# Substitutions in a minibinder against Mini-ribonuclease 3

Target, Mini-ribonuclease 3 from Lachnospiraceae: MEKGLKDLNEKDLIKGSMLSQLHRIFGAREVDLRTYSPLTLAYIGDAVFEMMIRTLIVEKGQRAANTLHRHTTKIVCAQTQAKLVDAVYESLTEDEQEIYRRGKNTKLHSTAKNASLSDYRKATGFEALCGYLFLMDNMERVMQIVRQALEAAQVEL

Starting binder: MTEEERKTLERVRAYLVKLPNGKLTGAQMMFSLEEASEAIDPDDLEDIEFNSDGLVKLIDKYL

In silico complex, binder last:
Amino acid sequence: MEKGLKDLNEKDLIKGSMLSQLHRIFGAREVDLRTYSPLTLAYIGDAVFEMMIRTLIVEKGQRAANTLHRHTTKIVCAQTQAKLVDAVYESLTEDEQEIYRRGKNTKLHSTAKNASLSDYRKATGFEALCGYLFLMDNMERVMQIVRQALEAAQVEL
Amino acid sequence: MTEEERKTLERVRAYLVKLPNGKLTGAQMMFSLEEASEAIDPDDLEDIEFNSDGLVKLIDKYL
Repeated sequence: MEKGLKDLNEKDLIKGSMLSQLHRIFGAREVDLRTYSPLTLAYIGDAVFEMMIRTLIVEKGQRAANTLHRHTTKIVCAQTQAKLVDAVYESLTEDEQEIYRRGKNTKLHSTAKNASLSDYRKATGFEALCGYLFLMDNMERVMQIVRQALEAAQVEL
Repeated sequence: MTEEERKTLERVRAYLVKLPNGKLTGAQMMFSLEEASEAIDPDDLEDIEFNSDGLVKLIDKYL
């Protein structure tokens, strides 16, 4: 029995999303998500996507540490994320497409000529979308998009 | 380069060396490039490998 947590409602702990529990336990902050830069959103979305992918890979029964790392890296790298978002772009809502574009069009004009950054720009847009949806407490939508993208791009977990 | 630019490159380098080796995510790459952009010559980006090792090698040219 956790005596230091007697003020917490156990029903709320069981029902709460990760984000809602984080805000309750650490203290809610009033933040207008529109003030976050696309790179800030992508910073969060990078972790959100990787946590989901790692969980799915582990649950498929892959136990060796180096195998887990290699497989995870194949899925979360920018090249694969670019394929994922290309496969689902047309099925995104207009608002979701706008968030993706803000992340993709990150201000690095001094590097605009370098074609090898195209995958990184798309991946950053995809991660910005994931981060935005997570911060909106809509992890279900993140999972729906990722599942559809994995199927459409034929990416095996 | 300015002292502030040098400190920024040192922070980016320290971040990159802590990452697992291999391909970067979009956030990892673009955040690193945005942080370093004012301190590096854009022409030096033409010949690097776009991974953690390539970015560290680029930054080491300036440090």

The target's site combined helical residues, including L39, Y43, D46, V76, A78, Y120, T124 and E127, with a loop spanning K107 to N114. The binder met it mainly through helix 2, the loop preceding that helix, and a later loop carrying F50.

All structures, and all judgments of whether binding rose, fell or held, were computed rather than measured. Each variant was built on and compared with the best design so far, called the template.

## 1. T25→I

Binder T25, just before helix 2, hydrogen-bonded to target D46 and rested against it. In this binder, T25→I sharply reduced predicted binding. The variant could not be placed reliably on the target. Isoleucine keeps threonine's branching but lacks its hydroxyl, so it probably left the aspartate without a polar partner.

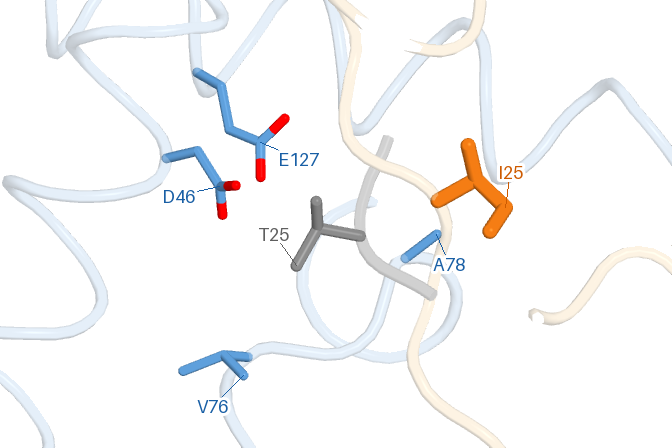
T25→I overlaid on the template's pose, with the old side chain gray, the new one orange, and target D46, V76, A78 and E127 blue. Dashes in these pictures mark polar contacts in a single prediction; only those that persist from model to model count as bonds in the text.

## 2. E34→Q + D47→K

Binder E34, in helix 2, lay against target L39, while D47, in helix 3, had no lasting target contact. The variant was predicted to bind more strongly than the template, and replaced it. Q34 only grazed target L39, K107 and L108, and K47 found no steady partner. Removing two negative charges and adding a positive one may have helped, but neither substitution was tested alone.

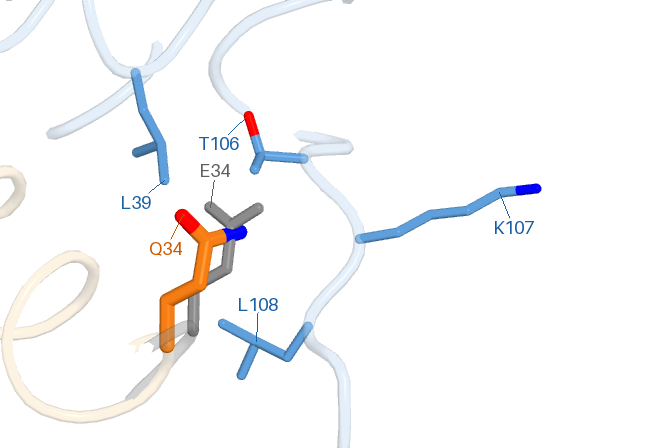
E34→Q beside target L39, K107 and L108.

## 3. M29→V + L45→Y

Binder M29, in helix 2, leaned on target Y120, and L45, in helix 3, brushed target S110 and A112. Together, the substitutions destabilized the modelled complex. No dependable binding arrangement emerged. Valine may have been too short to reach the ring, or tyrosine too bulky beside the target loop.

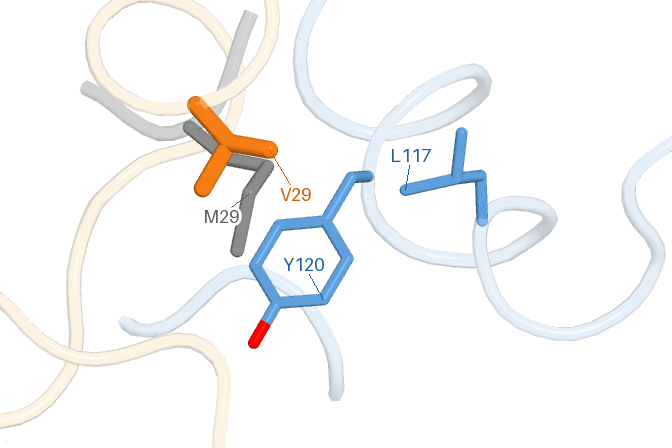
M29→V near target L117 and Y120.

## 4. F31→M + F50→V

Binder F31, in helix 2, touched target L39. Loop residue F50 contacted target N114, L117 and Y120, with its backbone hydrogen-bonded to the last. By the model's reckoning, this variant was a stronger binder, and it became the template.

Those contacts survived, while M31 added target Y43 and V50 added target S116. The backbones of binder L45 and E46 also bonded to target N114. Trading rigid rings for flexible or smaller side chains may have allowed a closer fit, though the credit belongs to the pair.

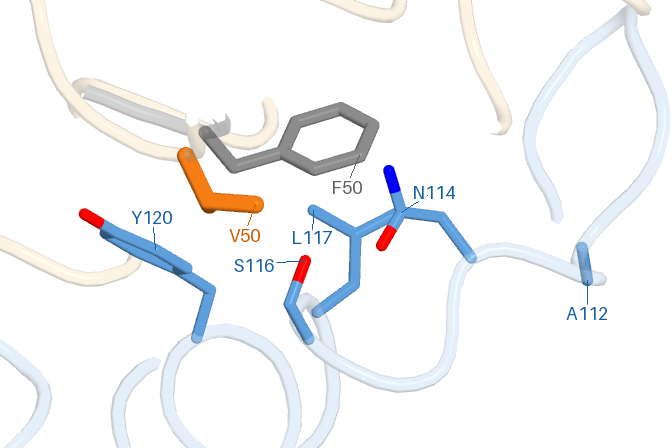
F50→V among target N114, S116, L117 and Y120.

## 5. P42→V

Binder P42, in helix 3, made only glancing contact with target S110 and T111. Where P42→V was made, predicted affinity fell steeply. Valine settled against S110, but binder L45 lost its backbone bond to target N114, and binder E46 left target K113. Proline's constrained backbone probably helped position this helix.

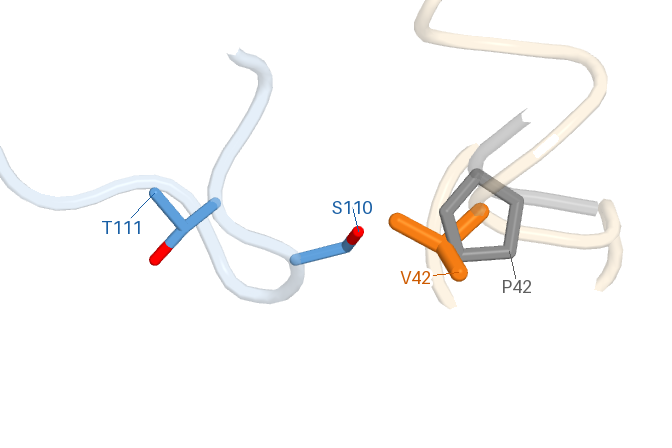
P42→V beside target S110 and T111.

## 6. P20→H

Binder loop residue P20 lightly touched target T73. In this binder, P20→H reduced computed binding. Histidine made no consistent target contact, and binder T25 lost its packing against target V76. The larger side chain may have disturbed the loop while offering nothing in return.

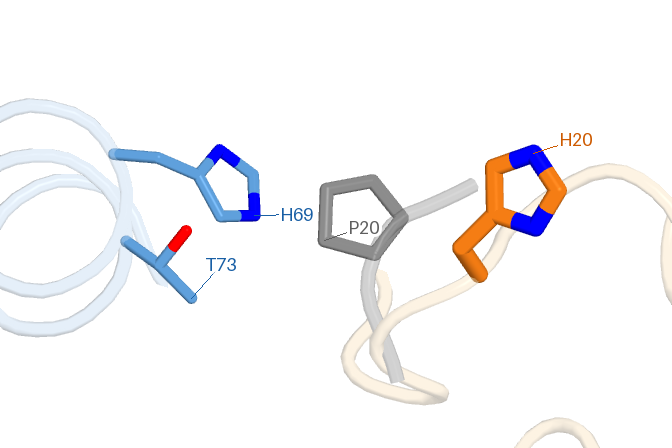
P20→H near target H69 and T73.

## 7. G26→N + A27→M

At the start of binder helix 2, the backbones of G26 and A27 hydrogen-bonded to target T124 and E127, respectively. A27 also nestled against target A42 and D46. The variant was predicted to bind less strongly than the template.

N26 bonded to the backbone of target V76 and A78, and M27 reached target L39. However, binder L24 lost its backbone bond to A78, and binder T25 lost its hold on D46. The added bulk probably displaced the preceding loop.

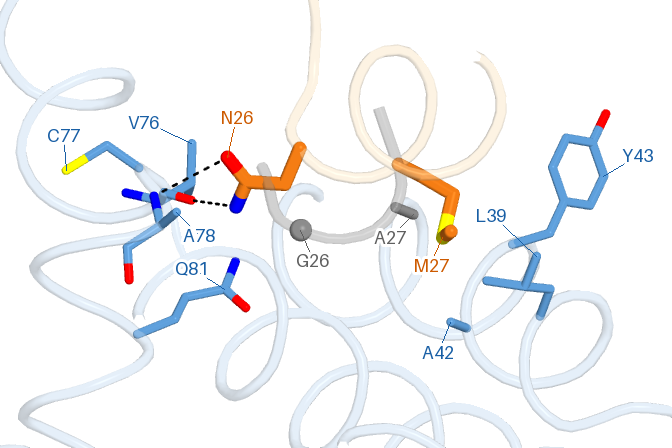
G26→N + A27→M among target L39, A42, V76 and A78.

## 8. M29→R + E38→Q

In binder helix 2, M29 contacted target Y120, while E38 lay against target H109 and hydrogen-bonded to it. The pair of substitutions greatly destabilized the modelled complex. The variant's placement was uncertain, so contacts could not explain the loss. Arginine may have brought charge into a hydrophobic contact, or glutamine may have partnered the histidine less well.

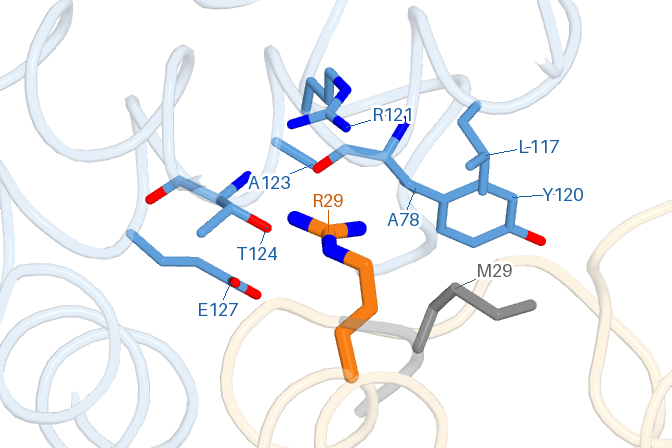
M29→R overlaid on the template's pose, with target L117, Y120, R121 and T124.

## 9. T25→M

Binder T25 hydrogen-bonded to target D46 and sat against both D46 and V76. By the model's reckoning, T25→M made a far weaker binder than the template. Methionine spread across target D46, E50, V76 and E127, but the hydrogen bond was gone. A long nonpolar side chain probably suited these largely acidic surroundings poorly.

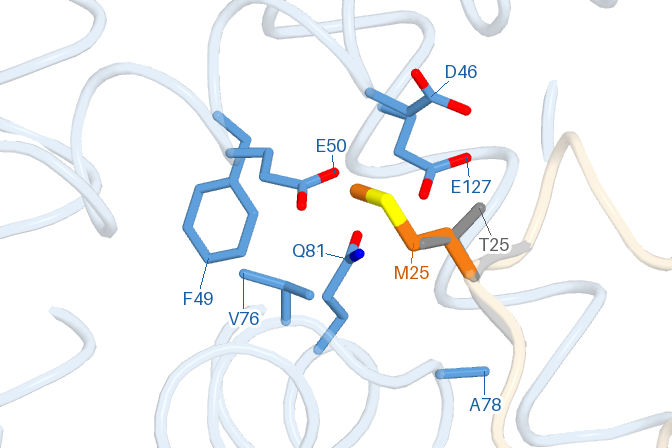
T25→M among target D46, E50, V76 and E127.

## 10. T25→N + I48→N

Binder T25 engaged target D46 and V76, while I48, in the later loop, skimmed target N114 and S116. With both substitutions, predicted affinity dropped sharply.

N25 still hydrogen-bonded to D46 but lost threonine's packing. N48 gained a backbone bond to N114, and the backbone bond of binder V50 switched from target Y120 to S116. A hydrogen bond alone may be insufficient at position 25, although I48→N could also have caused the loss.

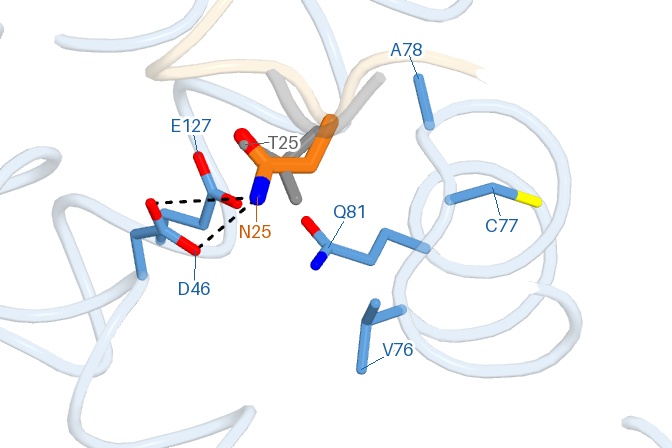
T25→N near target D46, V76 and A78.

## 11. G26→H

Binder G26 met target T124 through a backbone hydrogen bond. In this binder, G26→H reduced predicted binding. Histidine packed widely and bonded to target E127 and the backbone of target A78. As in variant 7, though, binder L24 and T25 lost their hydrogen bonds, suggesting that a side chain here came at the loop's expense.

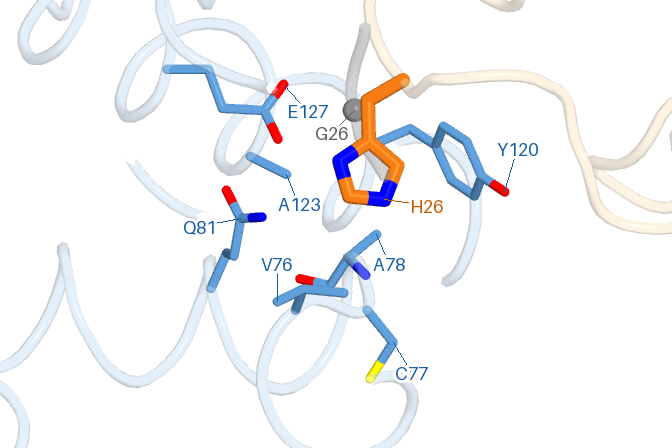
G26→H among target C77, A78, Y120, A123 and E127.

## 12. L24→E

Binder loop residue L24 shared a backbone-to-backbone hydrogen bond with target A78. The variant was predicted to bind far more strongly than the template, and took its place. E24 kept that bond while also lying against target Y120 and hydrogen-bonding to it. Glutamate probably suited the tyrosine because its methylene groups can meet the ring while its carboxylate accepts a bond from the hydroxyl.

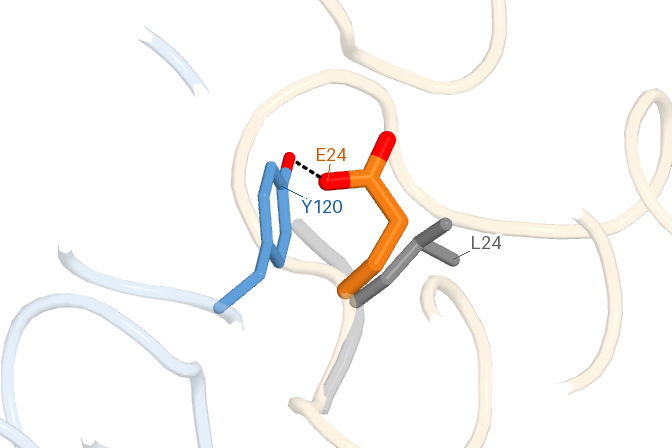
L24→E beside target Y120.

## 13. P20→S + T25→Y

Binder P20 now rested on target T73, and T25 still held target D46 and V76. These substitutions severely destabilized the computed complex. No trustworthy pose was found. Given the other results at position 25, the bulky tyrosine was the likelier cause, but serine's share was not separated out.

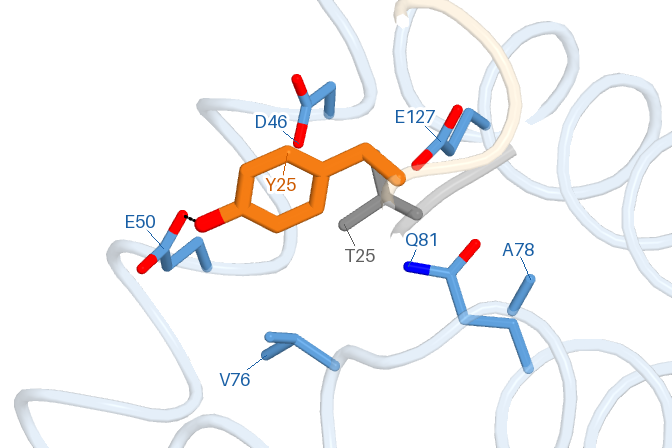
T25→Y near target D46, E50, V76 and E127.

## 14. G26→V

In the template, binder G26 retained its backbone bond to target T124. By the model's reckoning, G26→V gave a much weaker binder. Valine pressed against target A78, Y120, A123, T124 and E127, while binder P20 and K23 lost contact with target T73. A side chain branching so near the backbone was probably especially hard to accommodate.

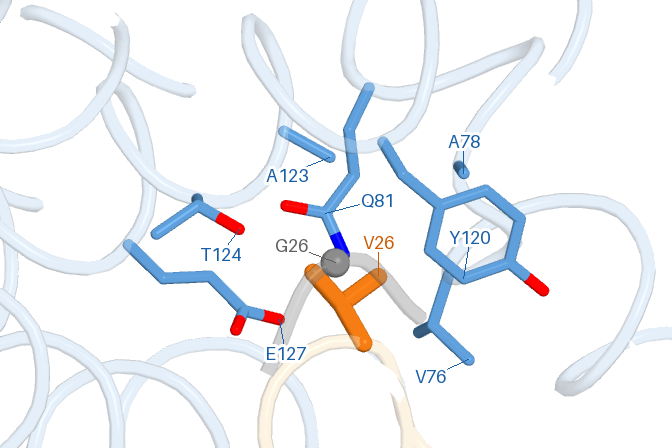
G26→V among target A78, Y120, T124 and E127.

## 15. P20→D

Binder P20 lay against target T73. Where P20→D was made, predicted affinity was roughly preserved, and the template was kept. Aspartate hydrogen-bonded to target H69, while binder K23 left T73 and binder Q34 and S37 lost contacts with target H109. The gain and losses may have cancelled.

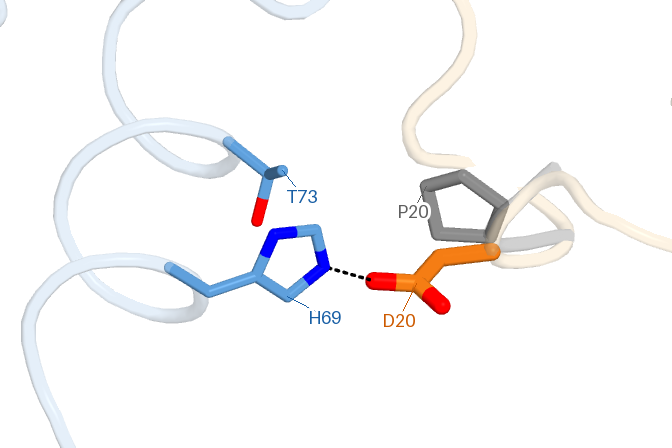
P20→D near target H69 and T73.

## 16. S37→Y + E49→Y

Binder S37, in helix 2, hydrogen-bonded to the backbone of target H109, and loop residue E49 just reached target S116. The two tyrosines strongly destabilized the predicted complex. The model could not settle on a pose. A large ring at position 37 may have crowded the target loop, though either substitution could have been responsible.

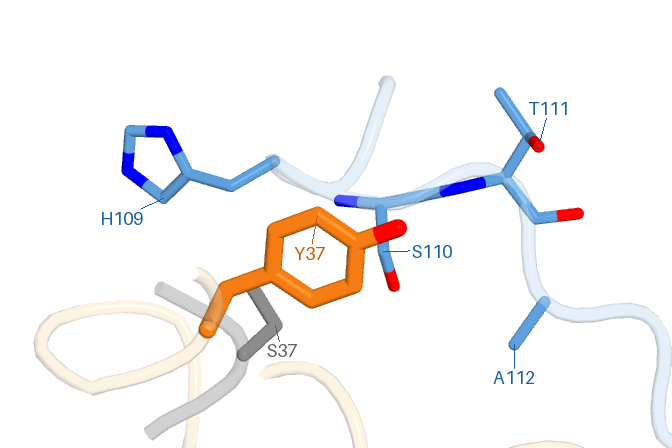
S37→Y overlaid on the template's pose, with target H109, S110, T111 and A112.

## The best design and what the target favors

Variant 12 ranked highest, with predicted binding far stronger than the starting binder's. It carried L24→E + F31→M + E34→Q + D47→K + F50→V.

Final binder: MTEEERKTLERVRAYLVKLPNGKETGAQMMMSLQEASEAIDPDDLEKIEVNSDGLVKLIDKYL

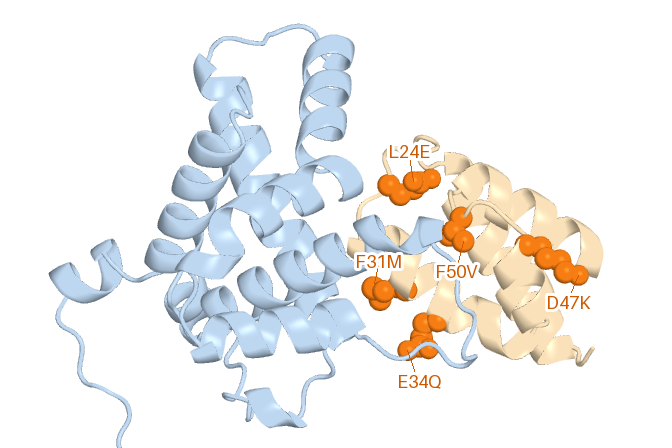
The final complex, with the target pale blue, the binder pale orange, and side chains that differ from the start as orange spheres.

The predictions favor a close fit where the binder's loop enters helix 2: glutamate at 24 for target Y120, threonine at 25 for target D46 and V76, and glycine at 26 against target T124. Beside these, the best design kept a small alanine at 27 and hydrophobic methionines at 29 and 30. Along the target's loop, it used polar Q34, S37 and E38 to bond with target H109, backbone groups to meet target N114, and proline at 42, where valine was strongly disfavored.

Binder M31 with V50, and Q34 with K47, were favored as pairs, while position 20 tolerated aspartate better than histidine. The predictions argue against nonpolar or bulky replacements at 25 and added side chains at 26, even when these make new contacts.